Nanobody mutations against a Dyadobacter HTH domain-containing protein

This site asks a binder for two kinds of chemistry at once. It has a largely nonpolar face, which side chains must cover without burying unpaired polar groups, and beside it a strand edge whose backbone offers hydrogen bonds. Charged residues line the rim. The target is a helix-turn-helix (HTH) domain-containing protein from Dyadobacter, possibly a single domain of it, and the binder is a nanobody, numbered sequentially along its chain. All structures and binding effects here are predicted by a model, and none is an experimental finding.

Target sequence: MDLTKYIERLDRLHRLISSKATGSPADLAAKLNISKRALHEYLGVMREMGAPIVFCHSRRTYYYERSVKFNMGFQGLNDEKAQSSE

Starting nanobody: QVQLQESGGGLVQAGDSLRLSCAASGRDFRVNIMGWFRQAPGKEREFVAASFRDDEYADSVKGRFTISRNNAKNTVYLQMNSLKPEDTAVYYCVAFLSYDDDETGEIIPQLYWGQGTQVTVSS

Here is the predicted structure of the unmutated complex.
Amino acid sequence: MDLTKYIERLDRLHRLISSKATGSPADLAAKLNISKRALHEYLGVMREMGAPIVFCHSRRTYYYERSVKFNMGFQGLNDEKAQSSE
Amino acid sequence: QVQLQESGGGLVQAGDSLRLSCAASGRDFRVNIMGWFRQAPGKEREFVAASFRDDEYADSVKGRFTISRNNAKNTVYLQMNSLKPEDTAVYYCVAFLSYDDDETGEIIPQLYWGQGTQVTVSS
């Protein structure tokens, strides 16, 4: 997997969890255009890095139990913006 | 504060080898991914290789470059064999890691970049 795409998927996952807008595991996998197995792998990565991700059955969403400040800094690698800032 | 220190760049001839190193240091952190990007003059920065669960390579370097990692030292290496003039670029170390904010206790997953090391391959 390209590292750029990997980090971008983690960032999108973070934004959905942070905004409590994921839906069920199946919904979230569909939003990210990945399999449910891949979703669980991404969630595992986030948890290994310390993110306290929990699923709320009544709201049908993943959320953070404690604040996570995900500073997604592929800005230096994003095509036009990274080059123009030099 | 976390810092990435790259080394091993230089000027070599086509067919030669180089080994790049990058060490992450500074504070307590959890490291998930370490890897390499490169940027040639007039081109966009591009992915080269990453070490996490499986080693990943860009198609253009597969079979010639090998990534490896020493987790005890938080150091990643890039062995570059059969170098071509097209490999000429500034090579940037990248690390995806997290730490806890001292004041807020928030978990901060973040991507860190090195300063870059020049690799020049003459024909």

At the start, binder I33, F37, F47, F52 and F96 cover a face that includes target L3, Y6, I7, L10, M49 and F70. The binder's CDR3 loop runs along target S67 to N71, pairing backbone to backbone. Every mutation is in the binder, and each mutant is built on and compared with the baseline, the best design up to that point.

Mutant 1. Introduce F96L+I107L+I108V and what you get is about the same predicted binding, so the baseline stays. In CDR3, F96 lies against target I7, L10, M49 and F70, I107 meets target G50, P52 and R66, and I108 grazes target K69 and N71. All three replacements remain nonpolar, which may explain the tolerance, but the mutant cannot be placed reliably enough to read its contacts.

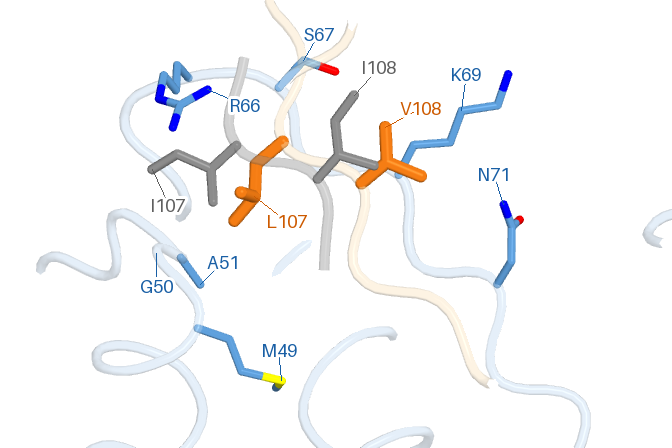
I107L and I108V near target G50, R66, K69 and N71, with old side chains in gray, new ones in orange and target residues in blue. These views use one predicted model apiece and draw its polar contacts as dashes; the text goes by what most predictions agree on, which may be fewer bonds.

Mutant 2. Predicted binding with N32K+F96Y worsens. N32 in CDR1 rests on target M49, and F96 has nonpolar neighbors. A charge at the first position or a hydroxyl at the second could be costly to bury, although the mutant's placement is too uncertain to show either.

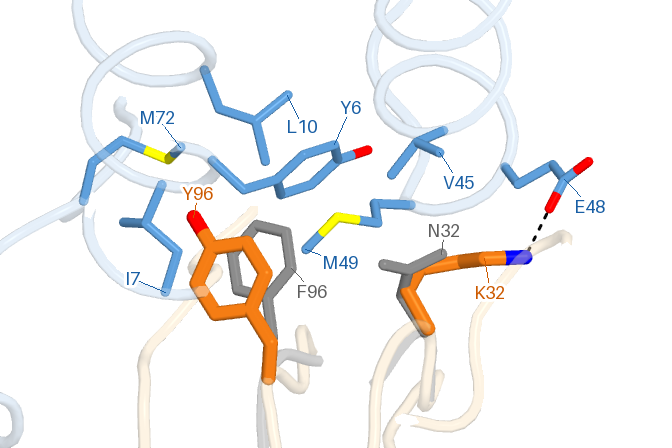
F96Y and N32K with target Y6, I7, L10 and M49.

Mutant 3. Against the baseline, N32I+E56V+P109K is predicted to make a poorer binder. N32 touches target M49, E56 in CDR2 only brushes target M1, and P109 in CDR3 sits over target V68 and F70. Lysine seems ill suited to that greasy spot, but there is no dependable model of this complex to check.

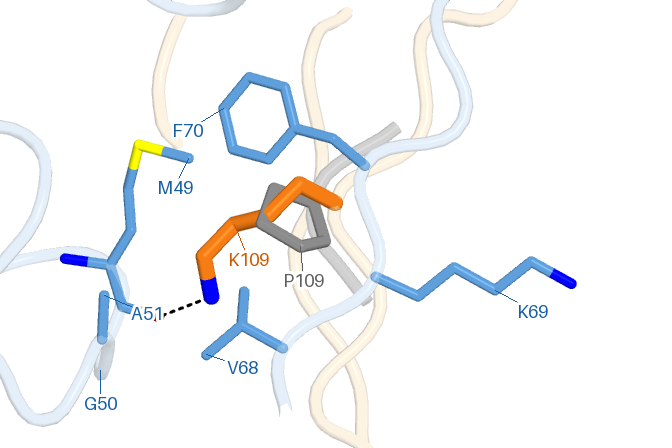
P109K with target M49, V68 and F70.

Mutant 4. I107L+P109F seems to help predicted binding greatly and becomes the baseline. F109 keeps proline's contacts with target V68 and F70 and extends to target M49 and A51. Unlike proline it has a backbone NH, and it adds a backbone hydrogen bond with target K69 to the one with N71. L107 trades target P52 and R66 for A51 and V68, while binder Q110 and L111 gain bonds to the backbone of target N71. Fuller strand pairing and better nonpolar coverage plausibly explain the gain, which belongs to the two mutations together.

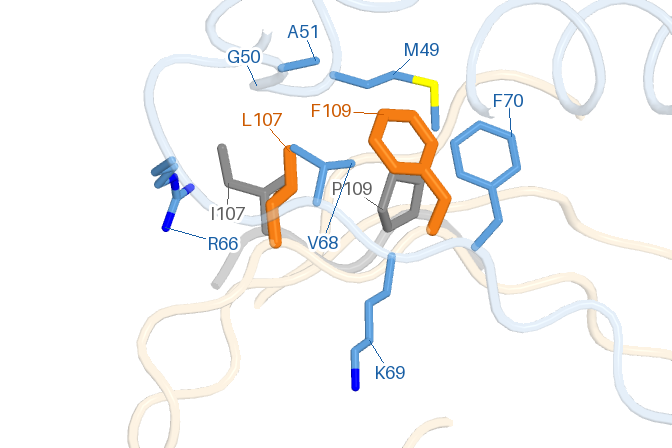
I107L and P109F with target M49, A51, V68, K69 and F70.

Mutant 5. With N32H+E56Y+S98T, the nanobody is likely a better binder in the model, and all three mutations join the baseline. H32 stays on target M49. Y56 lies against target M1 in place of glutamate's hydrogen bond to that backbone, and T98 in CDR3 loses serine's bond to target M49, now only skimming it. Binder I33 and F52 both reach target M49, and F52 also meets V45, though binder R30, F96 and L107 each give up some contact. Closer coverage of this helix may be the benefit, but no single mutation can be credited.

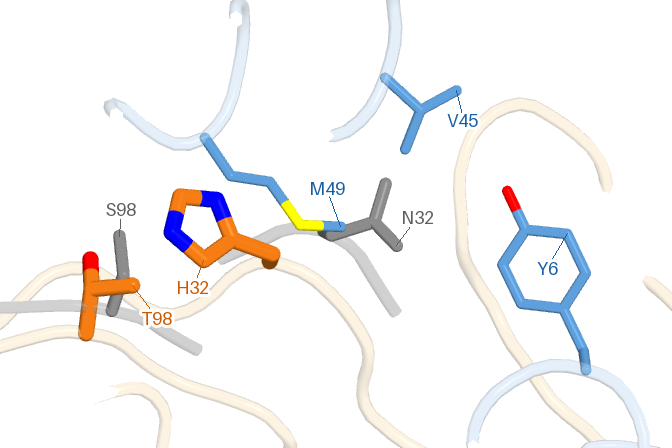
N32H and S98T with target Y6, V45 and M49.

Mutant 6. Introduce H32M+E106N+L107Y and the model gives a decline in binding. M32 adds contact with target V45, and N106 in CDR3 keeps the hydrogen bond to target S67. Y107 leaves target V68, reaches R66 and bonds to the M49 backbone. Binder R30 gains hydrogen bonds too, but binder I33, F52 and F96 all lose target M49. The new polar contacts apparently do not repay that lost packing.

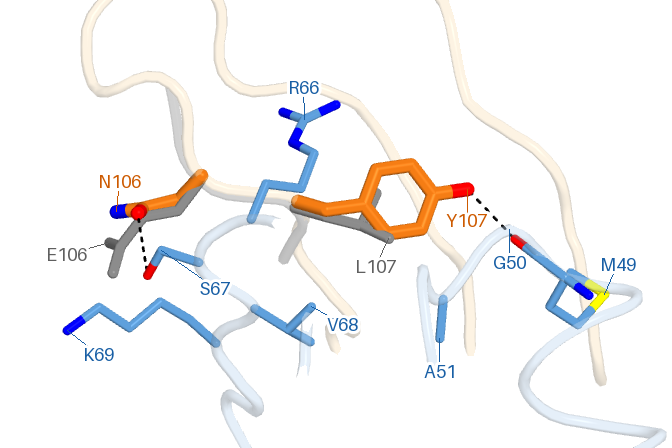
L107Y and E106N with target M49, R66, S67, V68 and K69.

Mutant 7. Binding with F52W+R53M, both in CDR2, is predicted to weaken. W52 touches the same target residues as phenylalanine, Y6, V45 and M49, so the larger ring finds no new partner. M53 cannot form the salt bridge that R53 makes with target E48 in this baseline, and binder I33 loses target Y6. Either the missing charge or the extra bulk could be responsible.

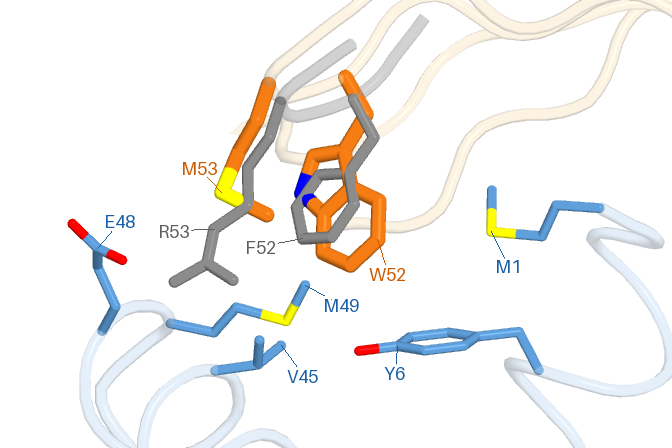
F52W and R53M with target Y6, V45, E48 and M49.

Mutant 8. Compared with the baseline, F52D+Y56V is predicted to leave a much poorer binder. D52 has no lasting hold on the target where phenylalanine spanned Y6, V45 and M49, and V56 hardly reaches target M1. Both CDR2 rings are gone, and a short, charged aspartate is probably a poor cover for such a nonpolar patch.

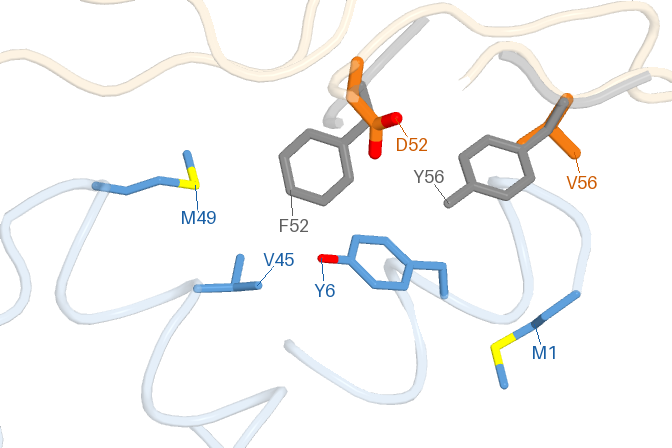
F52D and Y56V with target M1, Y6, V45 and M49.

Mutant 9. V94Y+F109L appears to hurt binding in the model. At the base of CDR3, Y94 meets target T4, where valine only grazed L3. L109 keeps the strand pairing and target F70 and picks up M46, but gives up M49, A51 and V68. Binder F37 and F47 also come off target L3. Leucine may cover less than the ring does, or the tyrosine may unsettle the framework contacts.

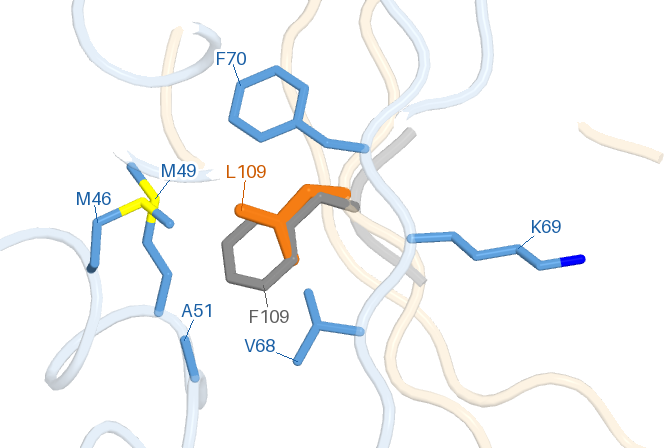
F109L with target M46, M49, A51, V68 and F70.

Mutant 10. F96I+Y112T likely makes a poorer binder than the baseline, as modelled. I96 retains target I7 but no longer reaches M49 or F70, and binder F52 loses target Y6 and M49. CDR3 position 112 makes no persistent contact as either residue. This points toward lost packing around position 96, though an indirect effect of Y112T remains possible.

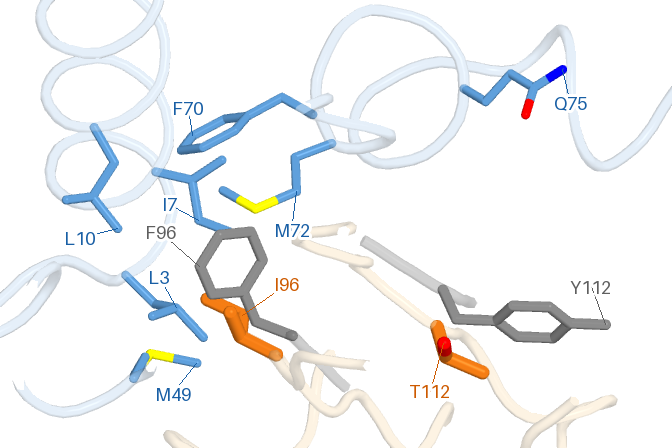
F96I and Y112T with target I7, L10, M49 and F70.

Mutant 11. Introduce V94I+D100I+L107R and predicted binding declines. I94 remains marginal, near target L3 and I7. I100 in CDR3 forfeits aspartate's salt bridge with target R66. R107 keeps leucine's contacts and backbone bonds but brings a positive charge into the same region, so the charge balance is probably less favorable. Binder I33 and F52 also slip off target M49.

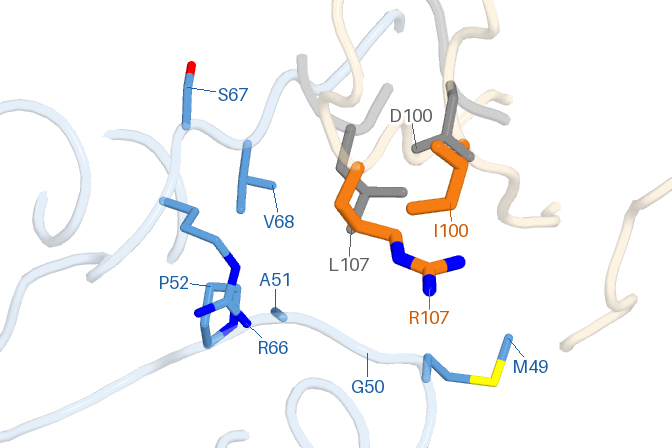
L107R and D100I with target G50, R66, S67 and V68.

Mutant 12. Modelled binding with H32Y+Y56L worsens. Y32 adds hydrogen bonds to the backbone of target E48 and M49, and binder T98 also bonds to target M49. However, L56 scarcely contacts target M1, and binder I33 and F52 again lose target M49. As in mutant 6, extra hydrogen bonds here do not seem to make up for reduced nonpolar contact.

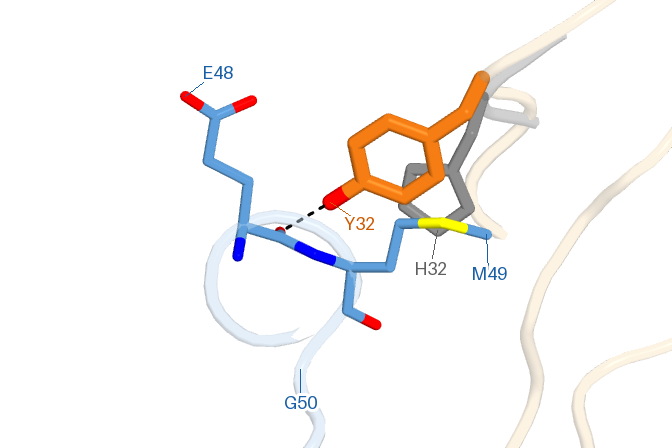
H32Y with target E48, M49 and G50.

Mutant 13. Against the baseline, I33L+F96M+F109D is expected to bind far less well. L33 in CDR1 keeps target L3 but loses Y6 and M49. M96 retains target M49 and trades I7 and F70 for L10 and M72. D109 preserves the backbone bonds but loses target A51 and V68, and it sets a carboxylate against M49 and F70. Burying that charge is a plausible cost on top of the disturbed packing.

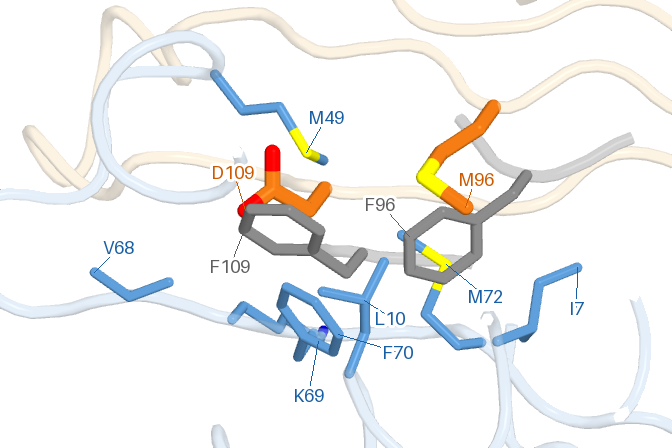
F109D and F96M with target I7, L10, M49, V68 and F70.

Mutant 14. F52L+T98I+E106R seems to hurt predicted binding badly. L52 keeps target Y6 and reaches M1 but leaves V45 and M49. I98 settles on target M49, while binder I33 and F96 lose it and F96 also loses target I7. R106 still bonds to target S67 but puts a positive charge close to K69. Repulsion and thinner packing may both contribute.

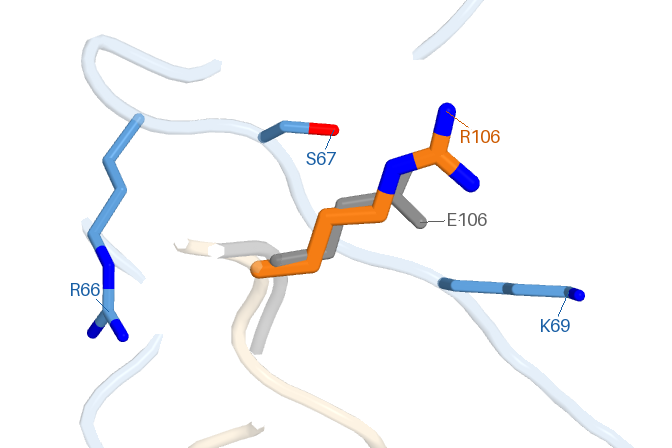
E106R with target R66, S67 and K69.

Mutant 15. With R53K+F96Y+I108V, the nanobody is likely a far poorer binder in the model. K53 rests on target V45 without arginine's salt bridge to E48, and V108 loosens the contact with target K69. Y96 moves from target I7, M49 and F70 to M72 and F74, and the whole binder sits differently. Mutant 2 also carries F96Y, so the hydroxyl may fit poorly here, but neither mutant tests it alone.

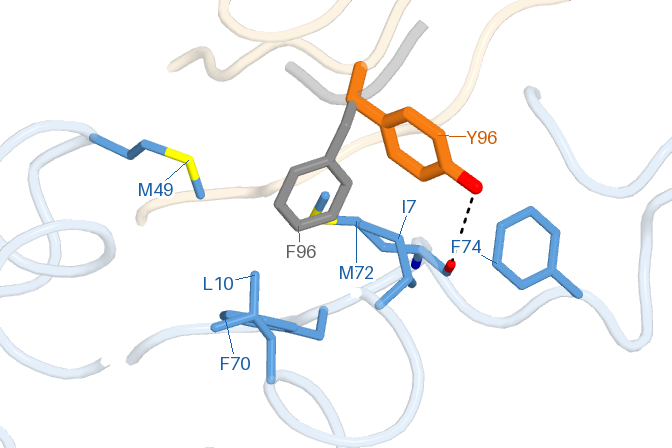
F96Y with target I7, M49, F70, M72 and F74.

Mutant 16. Introduce F109V+Q110R+Y112H and the prediction is a steep decline in binding. V109 keeps its backbone bonds and target F70 but falls short of M49, A51 and V68. R110 in CDR3 loses glutamine's hydrogen bonds to target N71, and H112, like the tyrosine, finds no stable partner. The binder changes position, plausibly because two neighboring anchors on the strand weaken together.

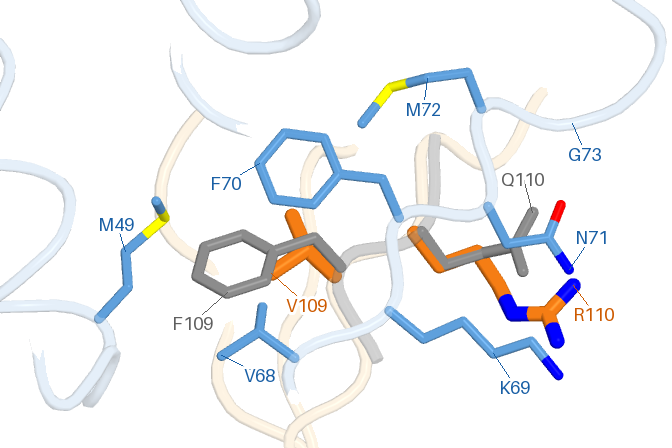
F109V and Q110R with target M49, V68, F70 and N71.

Mutant 17. Predicted binding with H32N+F109I worsens sharply. N32 still touches target M49, and I109 keeps the strand pairing and target M49, A51 and F70, losing only V68. Further away, binder I33 loses target L3 and Y6, and binder F52 loses target M49. The local changes look too small to explain the size of the drop, so the wider fit may matter.

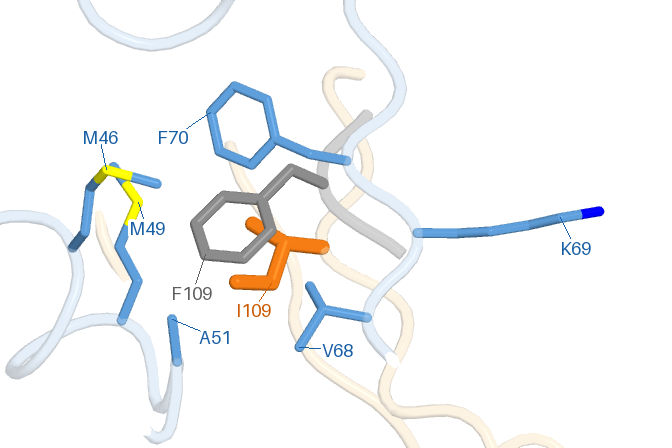
F109I with target M49, A51, V68 and F70.

The best design overall is mutant 5, which carries N32H+E56Y+S98T+I107L+P109F. It is predicted to bind far better than the start, and its interface is modelled with confidence.

Final nanobody: QVQLQESGGGLVQAGDSLRLSCAASGRDFRVHIMGWFRQAPGKEREFVAASFRDDYYADSVKGRFTISRNNAKNTVYLQMNSLKPEDTAVYYCVAFLTYDDDETGELIFQLYWGQGTQVTVSS

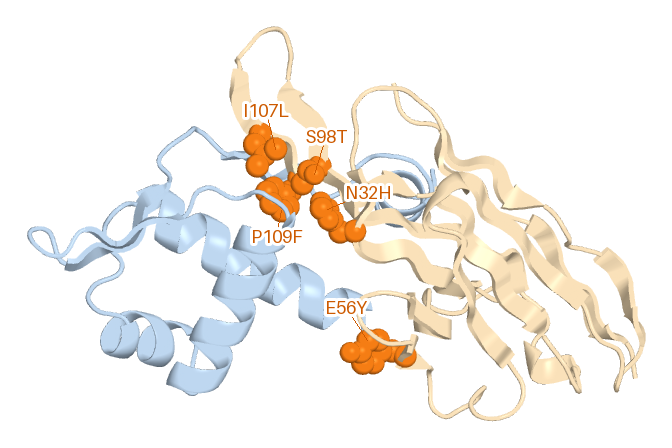
The whole final complex, with the target in pale blue, the binder in pale orange and side chains that differ from the start as orange spheres.

The predictions favor a binder that pairs with the target strand and surrounds target M49 with nonpolar side chains. Because the mutations come in groups, preferences at single positions are inferences. Binder positions 107, 109 and 111 supply backbone bonds to target S67, K69 and N71, with leucine favored at 107 and glutamine at 110 adding bonds to target N71. Position 109 does best as phenylalanine, which offers a backbone NH and spans target M49, A51, V68 and F70. Mutants with aliphatic or charged replacements there all fall behind.

On the helical face, the favored binder residues are I33 and F52 over target Y6 and M49, and F96 between target I7, M49 and F70, although leucine at 96 is tolerated in one early combination. H32 and Y56 flank them, and framework F37 and F47 cover target L3. At the rim, the predictions favor keeping binder R53 opposite target E48, D100 opposite target R66 and E106 by target S67. They disfavor charges on the nonpolar face, a hydroxyl at binder position 96, positive residues near target R66 and K69, and hydrogen bonds gained at the expense of packing around target M49.